# An antibody Fv against Immunity protein 8

A tryptophan, the only one in the target, sits on a strand at this binding site, with a helix bearing two arginines nearby and acidic residues scattered around. The target is Immunity protein 8 of a polymorphic toxin system from Umezawaea, or possibly one domain of it. Every structure and binding change here is a computational prediction, not an observation.

Target: MEASLFALVSVDDELAVFAYGMEIADGDKTDVVIYRRDPESRKTMFGLHESVARAVRFCSRHAQVKVLWLEDELDQRAEPA

Starting Fv: VH: EVQLVESGGGLVQPGGSLRLSCAASGFTFSGHYMSWVRQAPGKGLEWVSVIRNSRSIYYADSVKGRFTISRHNSKNTLYLQMNSLRAEDTAVYYCARSDFMIDVWGQGTTVTVSS VL: DIVMTQSPSFLSASVGDRVTITCRASQGVIKDNIAWYQQKPGKAPKLLIYALDLLESGVPSRFSGSGSGTEFTLTISSLQPEDFATYYCQQLGPHRRLTFGQGTKLEIK

Predicted starting complex, target first:
Amino acid sequence: MEASLFALVSVDDELAVFAYGMEIADGDKTDVVIYRRDPESRKTMFGLHESVARAVRFCSRHAQVKVLWLEDELDQRAEPA
Amino acid sequence: EVQLVESGGGLVQPGGSLRLSCAASGFTFSGHYMSWVRQAPGKGLEWVSVIRNSRSIYYADSVKGRFTISRHNSKNTLYLQMNSLRAEDTAVYYCARSDFMIDVWGQGTTVTVSS
Amino acid sequence: DIVMTQSPSFLSASVGDRVTITCRASQGVIKDNIAWYQQKPGKAPKLLIYALDLLESGVPSRFSGSGSGTEFTLTISSLQPEDFATYYCQQLGPHRRLTFGQGTKLEIK
């Protein structure tokens, strides 16, 4: 089982985070969890999707977003010379 | 505008080496999976390799042990080091953004392996 | 590795025809990791459909995708002159391994 963190960010401003997500791969099964705080209602929202592509399309109903995969701090030390 | 531009293709003898480069622009390069995909003359598409970071590097069996994918995130550049080249490696090589499908392709650079 | 097999390998059709191209996986695959590409001679491929049935921006609605399990299809509901090209299916496997079908060349009759 592997987990990869990502952000859904505005296509116009990569600092404008729409949501955070995690892709969980377990053999041939993939689950995607999305976390978002709605800026107007302030409600916390969770989504479960079968893929990152589905999550992106679902979130794109409200704002143009793209995936930005997040690196942990240990990977920054391993960047090639 | 999102762009990928490959370079470094050329004519090389069997057993030789060649390094391909791909310059990325218009997006945050470090936040994406990147692939090399090749197409031999008159043939279909063949995935070659993918990288996200040091822990996420994978190769097609046909190139494993001979090719090395790498990236330099501060230079927005993807690389493919190709060693021990064979005639069957002759192809157009595409740089590709490949997070879950390929939404951005480069124009390709041609590698010819011939005596 | 998963093998993707397209049929037919070659198709001759007329403008206005309905065209169906099939891609079969050697084992079950995640349907949301299925994509389709169009490639014209001398050009890089272009994404048409991702996540099984979602159209990429700017792709005409005459293109559609479907399938489940091991069998997936691309359909062009009314073939246009600009649709004569080679089409590839693709699946995304574990560890971001991509596998393409061998291609289907669609030519004008």
């Amino acid at each position: 089982m592997e987990a990869s963190l990502f952000a859904l960010v505005s296509v116009d401003d990569e600092l404008a985070v729409f949501a955070y997500g995690m892709e969980i791969a377990d053999g041939d099964k993939t689950d995607v969890v999305i976390y978002r705080r709605d800026p107007e209602s302030r409600k916390t929202m969770f989504g479960l999707h079968e893929s990152v592509a589905r999550a992106v399309r679902f979130c794109s109903r409200h704002a143009q977003v793209k995936v930005l995969w997040l690196e942990d701090e240990l990977d920054q030390r391993a960047e090639p010379a | 505008e999102v762009q990928l531009v490959e370079s470094g293709g050329g004519l090389v003898q069997p057993g030789g080496s060649l390094r391909l480069s791909c310059a990325a622009s218009g997006f945050t390069f470090s936040g994406h999976y990147m692939s090399w995909v090749r197409q031999a003359p008159g043939k279909g598409l063949e995935w070659v390799s993918v990288i996200r970071n040091s822990r996420s590097i994978y190769y097609a069996d046909s190139v494993k042990g001979r090719f090395t994918i790498s990236r330099h995130n501060s230079k927005n550049t993807l690389y493919l080091q190709m060693n021990s080249l064979r005639a069957e490696d002759t192809a157009v090589y595409y740089c590709a953004r490949s997070d879950f499908m390929i939404d951005v392709w480069g124009q390709g650079t041609t590698v010819t392996v011939s005596s | 590795d998963i093998v993707m097999t397209q049929s037919p390998s070659f198709l001759s059709a007329s403008v206005g025809d309905r065209v169906t191209i099939t891609c079969r996986a050697s084992q079950g695959v995640i349907k949301d990791n299925i994509a389709w590409y169009q490639q014209k001679p001398g050009k890089a491929p272009k994404l048409l459909i991702y996540a099984l049935d979602l159209l990429e921006s700017g792709v005409p609605s005459r293109f559609s995708g479907s399938g489940s399990g091991t069998e997936f299809t691309l359909t062009i509901s009314s073939l246009q002159p600009e649709d004569f090209a080679t089409y590839y299916c693709q699946q995304l496997g574990p560890h971001r391994r991509l596998t393409f079908g061998q291609g289907t060349k669609l030519e004008i009759k």

Numbering is sequential along each chain. Antibody residues are marked heavy or light, and all others belong to the target.

At the start, the tryptophan, W69, is surrounded by heavy Y33, heavy R52 and light R96, and hydrogen-bonds to heavy D99 and the backbone of heavy G31. Heavy F100 and the light chain meet the helix. Each mutant is built on the best design so far and compared with it.

## 1. Light R96F

With light R96F, predicted affinity worsens sharply. The CDR-L3 arginine lies against W69 and forms a salt bridge with E23, whereas the mutant cannot be placed reliably on the target. Phenylalanine offers a carboxylate no polar partner, which may be the trouble.

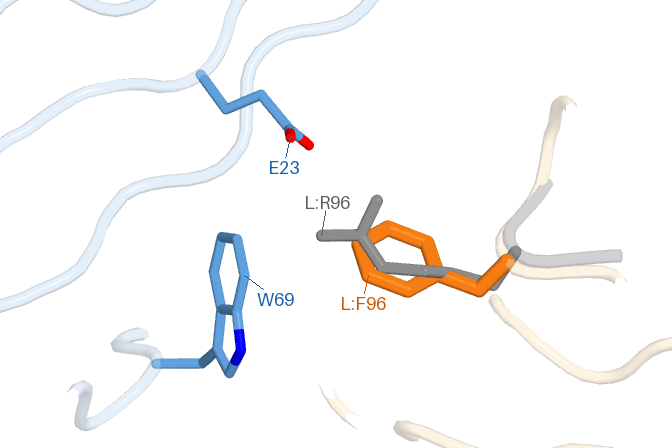
Light R96F near E23 and W69, with the old side chain gray, the new one orange and target residues blue. Throughout, dashed lines are the polar contacts of just the one model drawn; the text goes by what most predictions agree on, which may be fewer bonds.

## 2. Light D32E

The light D32E swap boosts predicted affinity. In CDR-L1, aspartate pairs with R54 but sits close to the acidic E50. Glutamate, one methylene longer, bridges both R54 and R57 and rests against A53, while light N33 gains a hydrogen bond to S51. The extra reach probably puts the charge where the helix can use it. We keep this swap.

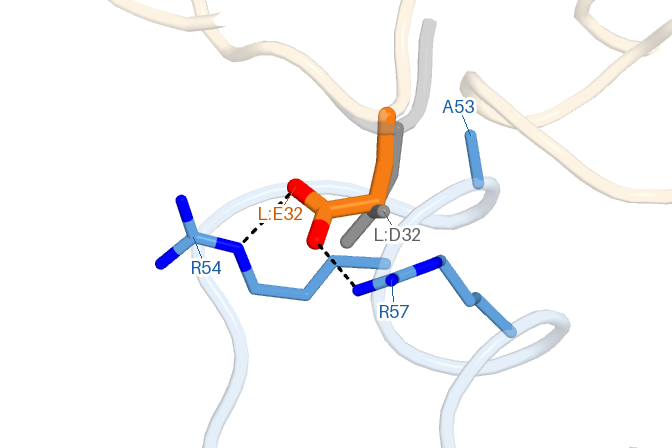
Light D32E near A53, R54 and R57, with the old binder laid onto the new pose.

## 3. Heavy R55H

Heavy R55H does essentially nothing to modelled binding. The CDR-H2 salt bridge to D75 goes, and histidine only grazes E2. That bridge apparently contributes little, as is common for exposed ion pairs. We stay with arginine.

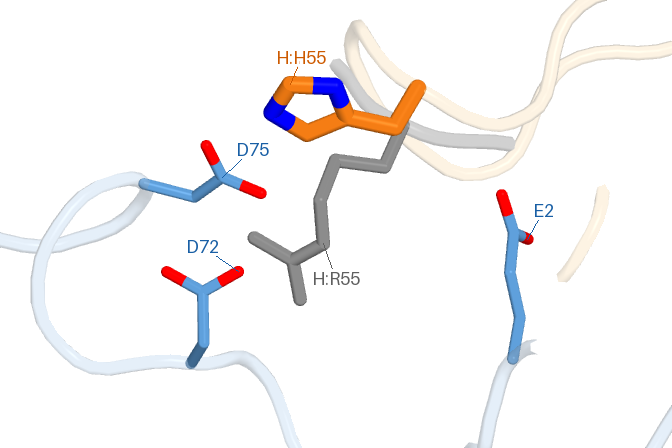
Heavy R55H near E2, D72 and D75.

## 4. Heavy H32F and light E32M/N33Y/Y50W

For heavy H32F with light E32M/N33Y/Y50W, predicted binding strength shrinks. The new side chains all find contacts: heavy F32 with K66 and L68, light Y33 with A53, and light W50 with V56. But methionine lies along R54 and R57 without pairing with their charges, and the hydrogen bond to S51 goes. I suspect the lost salt bridges, though no swap is isolated.

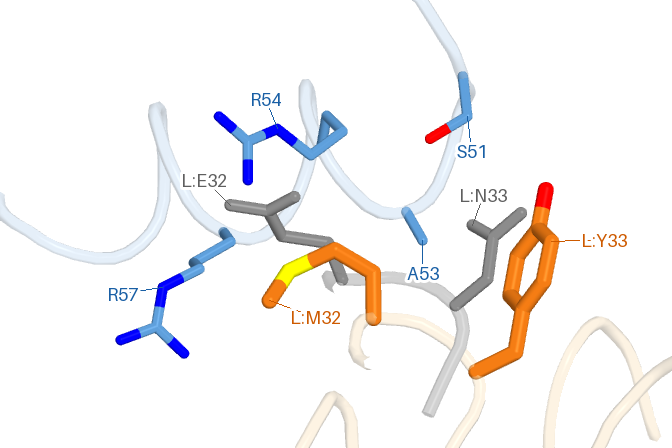
Light E32M/N33Y near S51, A53, R54 and R57.

## 5. Heavy S30G and light E32M/P94F/R96S

With heavy S30G and light E32M/P94F/R96S, computed affinity worsens greatly. No dependable complex emerges. The swaps remove the charged partners of R54, R57 and E23 together, and replace the proline resting on D28, so the blame cannot be divided.

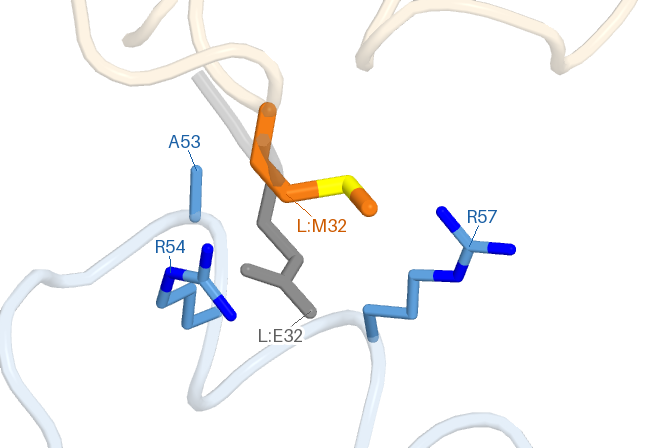
Light E32M near A53, R54 and R57.

## 6. Light L54R

Light L54R severely compromises predicted affinity. The CDR-L2 leucine lies against R57, and the swap puts a positive charge beside that arginine instead. Repulsion is the likely cause, and contacts with E50 and S51 also slip away.

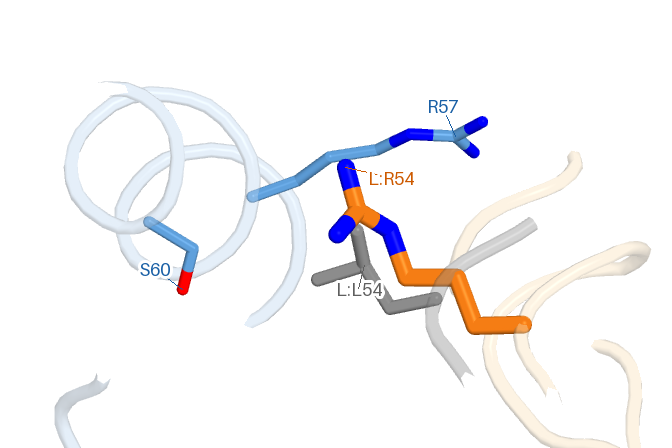
Light L54R near R57 and S60.

## 7. Light A51D

Light A51D reduces modelled binding drastically. This CDR-L2 alanine touches R57, so an acid might seem a natural fit, yet the mutant has no trustworthy placement. The spot may be too tight for a carboxylate, but there are no new contacts to judge by.

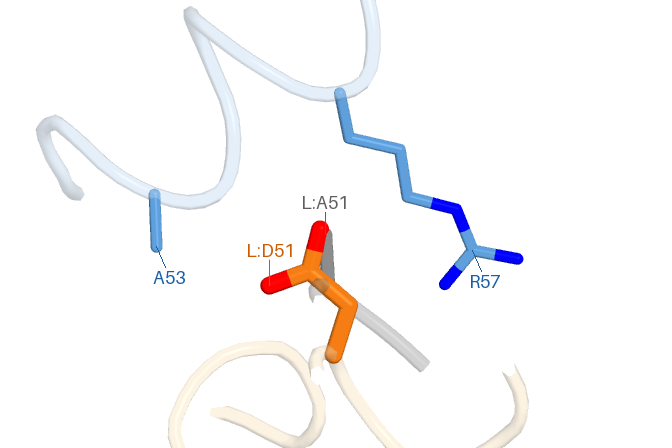
Light A51D near A53 and R57.

## 8. Heavy S54Y/R55N and light E32N/L54I

For heavy S54Y/R55N with light E32N/L54I, expected binding strength falls steeply. The Fv shifts on the target. Heavy Y54 finds R77, heavy N55 lets go of D75, and light I54 still meets R57. Light N32 touches R54 but makes neither salt bridge, which is a plausible cost among several changes.

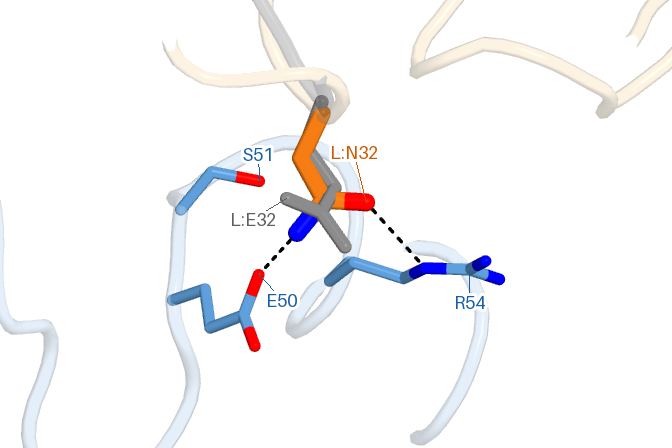
Light E32N near E50, S51 and R54, with the old binder laid onto the new pose.

## 9. Light K31E

With light K31E, predicted affinity improves. The CDR-L1 lysine holds a positive charge near R57, and glutamate turns that pairing into a salt bridge. Trading repulsion for attraction seems to outweigh the lost contact between light A51 and R57. This becomes the best design so far.

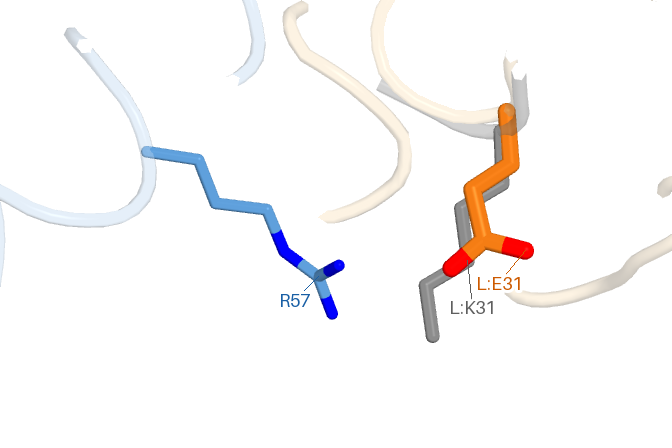
Light K31E near R57.

## 10. Heavy F100A

Heavy F100A badly compromises computed affinity. The CDR-H3 ring covers V52, A53 and V56 on the helix and V67 on the strand, while alanine only brushes A53. The swap presumably leaves this hydrophobic patch unfilled.

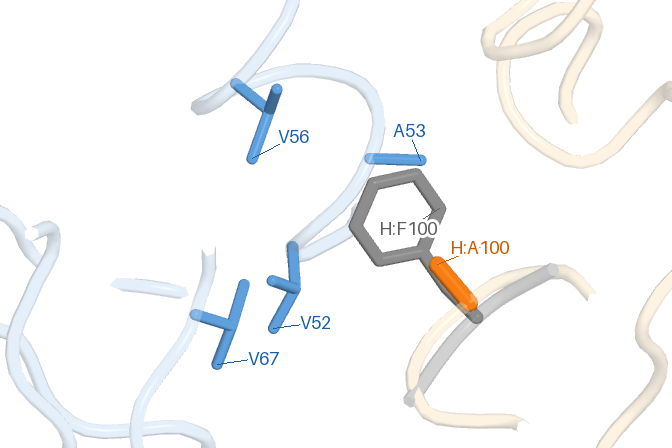
Heavy F100A near V52, A53, V56 and V67.

## 11. Light I30H

Light I30H reduces predicted binding by a wide margin. Isoleucine fits against the loop at E50 and S51, whereas histidine hardly reaches E50. Light E32 also loses its bridge to R57, so the flat, polar ring may unsettle the rest of CDR-L1.

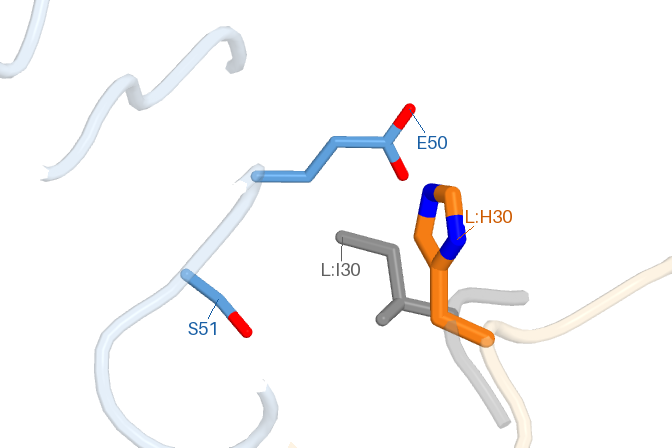
Light I30H near E50 and S51.

## 12. Heavy S54E

For heavy S54E, modelled binding strength persists at about the same level. Serine skims D75 and A78, and glutamate skims only D75. This edge of CDR-H2 seems too loosely engaged for the added charge to matter. Serine stays.

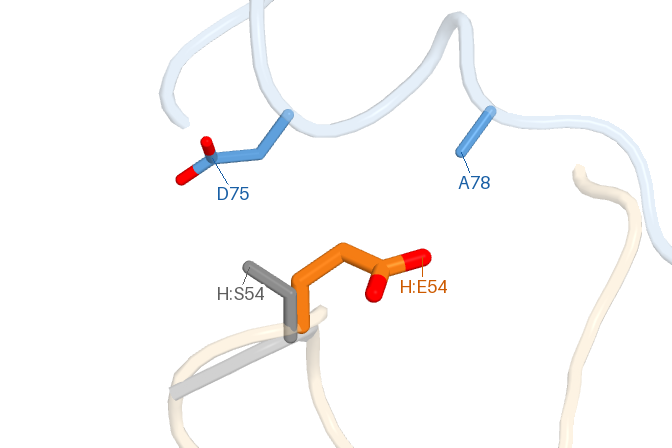
Heavy S54E near D75 and A78.

## 13. Heavy G31A/R55S and light I30D/D53F

With heavy G31A/R55S and light I30D/D53F, predicted affinity worsens markedly. Heavy A31 keeps the backbone bond to W69 and adds contact with L68, while heavy S55 gives up the D75 bridge. Light D30 puts an acid beside E50, and R57 loses its bridges to both light D53 and light E32. The light-chain electrostatics look the likelier cause.

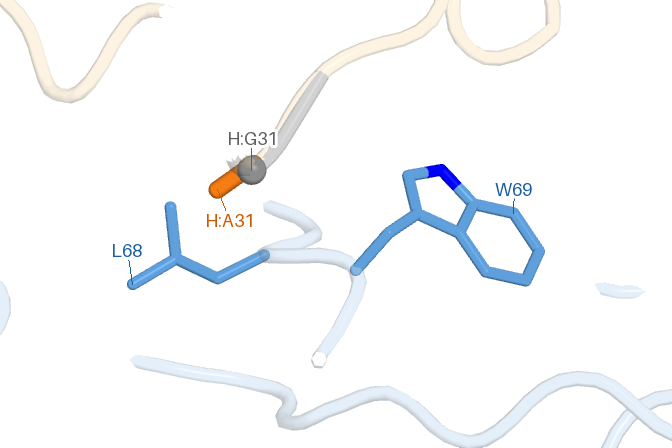
Heavy G31A near L68 and W69.

## 14. Heavy F100L

Heavy F100L compromises expected affinity, though less than alanine does. Leucine reaches the same V52, A53, V56 and V67, while CDR-L1 loses touch with E50 and S51. The contacts alone do not settle the cause, but the order of phenylalanine, leucine and alanine suggests that this patch rewards bulk.

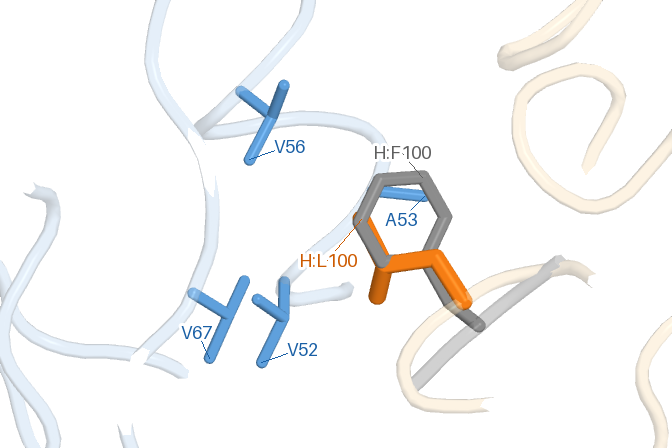
Heavy F100L near V52, A53, V56 and V67.

## 15. Heavy T28I/S56N/Y58H and light R96Y

Heavy T28I/S56N/Y58H with light R96Y improves predicted binding. In CDR-H1, heavy I28 lies against E14 and L68 and hydrogen-bonds to E14 through its backbone, and heavy H32 now engages both residues too. Heavy N56 gains a hydrogen bond to E2, while heavy H58 makes no lasting contact.

Light Y96 rests against W69 and hydrogen-bonds to E23. Its hydroxyl is what phenylalanine lacks, which suggests that E23 needs a donor but not necessarily a charge. No single swap can claim the gain, and all four go forward.

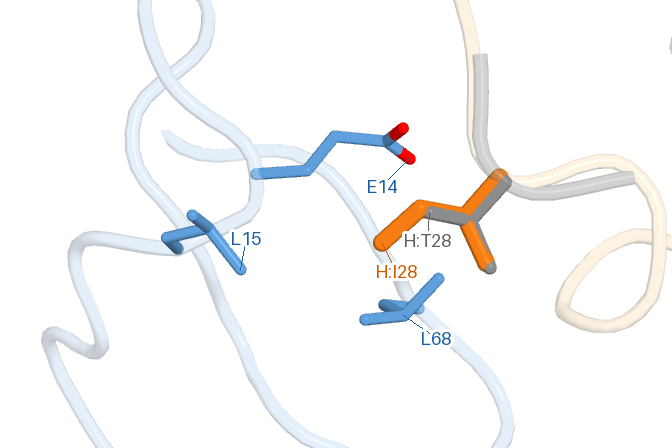
Heavy T28I near E14, L15 and L68.

## 16. Heavy Y33F

For heavy Y33F, computed binding strength shrinks. Both rings sit against W69, so the direct contact does not explain it. CDR-H2 rearranges, losing hydrogen bonds to S4 and E71 and gaining polar contacts with L70, D72 and D75. The hydroxyl may help organize that loop.

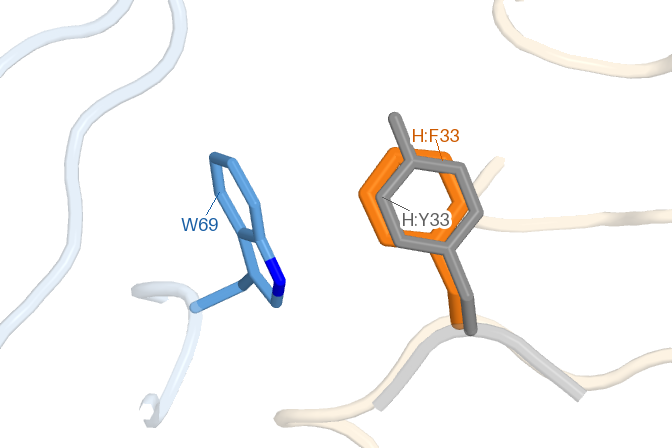
Heavy Y33F near W69.

## 17. Heavy G31D/R97M and light L52G/P94T

With heavy G31D/R97M and light L52G/P94T, predicted affinity worsens considerably. Heavy D31 keeps the backbone bond to W69, heavy M97 removes a positive charge near K66, light G52 gives up a faint touch on R57, and light T94 still meets D28. Contacts with S51 and V52 are lost elsewhere, but nothing clearly accounts for so large a drop.

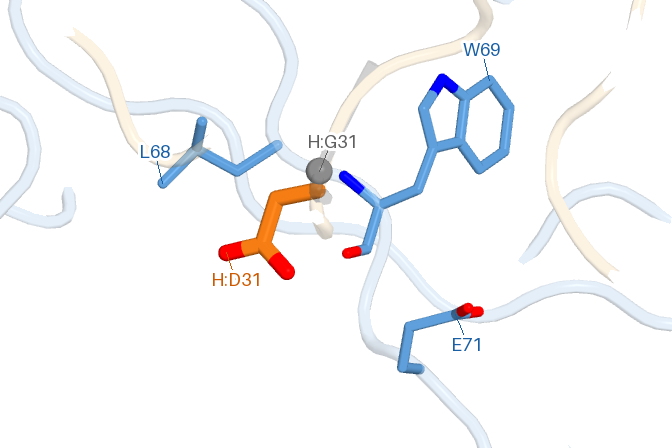
Heavy G31D near L68, W69 and E71.

## 18. Light N33G

Light N33G spares modelled affinity. The hydrogen bond to S51 goes, as do the contacts of light I30 with E50 and S51 and of heavy F100 with V52, while light H95 gains a bond to D28. Either the gains compensate or these contacts are cheap, which cautions against blaming them for earlier losses. Asparagine stays.

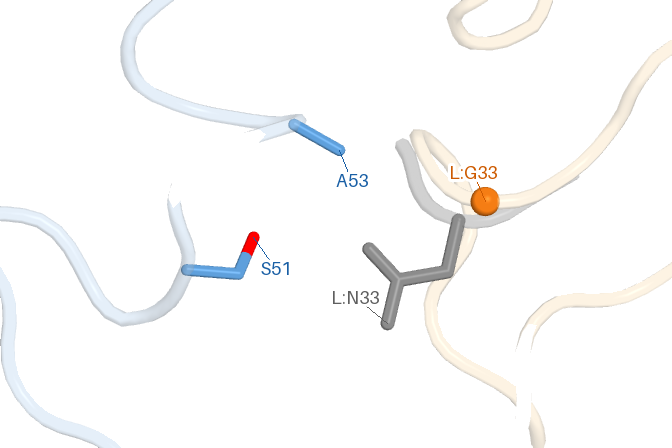
Light N33G near S51 and A53.

## The resulting design

Mutant 15 is the best overall, carrying heavy T28I/S56N/Y58H and light K31E/D32E/R96Y. It is predicted to bind far better than the starting Fv, with a confidently modelled interface.

Final Fv: VH: EVQLVESGGGLVQPGGSLRLSCAASGFIFSGHYMSWVRQAPGKGLEWVSVIRNSRNIHYADSVKGRFTISRHNSKNTLYLQMNSLRAEDTAVYYCARSDFMIDVWGQGTTVTVSS VL: DIVMTQSPSFLSASVGDRVTITCRASQGVIEENIAWYQQKPGKAPKLLIYALDLLESGVPSRFSGSGSGTEFTLTISSLQPEDFATYYCQQLGPHYRLTFGQGTKLEIK

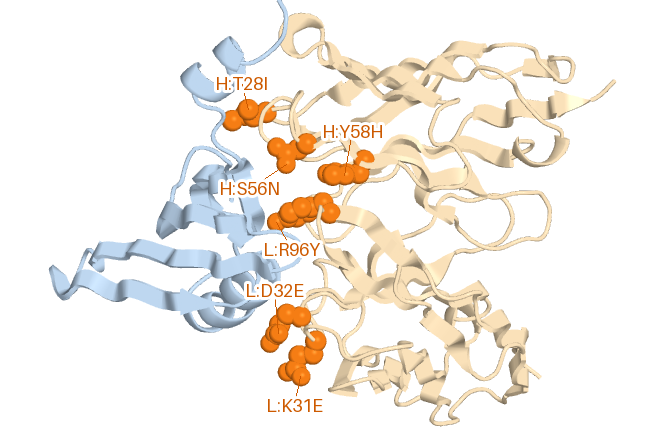
The whole final complex, with the target pale blue, the binder pale orange and side chains that differ from the start as orange spheres.

## What the target wants

On the helix, the predictions favor well-placed acids: glutamates at light 31 and 32 for R57 and R54, alongside light D53. Nearby, they favor keeping light A51 small and light I30 and L54 aliphatic. The hydrophobic patch of V52, A53, V56 and V67 prefers the full ring of heavy F100.

Around W69, they favor tyrosine at heavy 33, with heavy G31, R52 and D99 retained throughout the improvements. Light 96 appears to need a side chain that can both lie against W69 and donate a hydrogen bond to E23, as arginine and tyrosine do. Heavy 54, heavy 55 and light 33 each tolerate the one swap tested alone.

The predictions disfavor positive charge beside R57, an acid at light 51, a smaller side chain at heavy 100 and a purely nonpolar ring facing E23. Combinations that neutralize light 32 also fare poorly.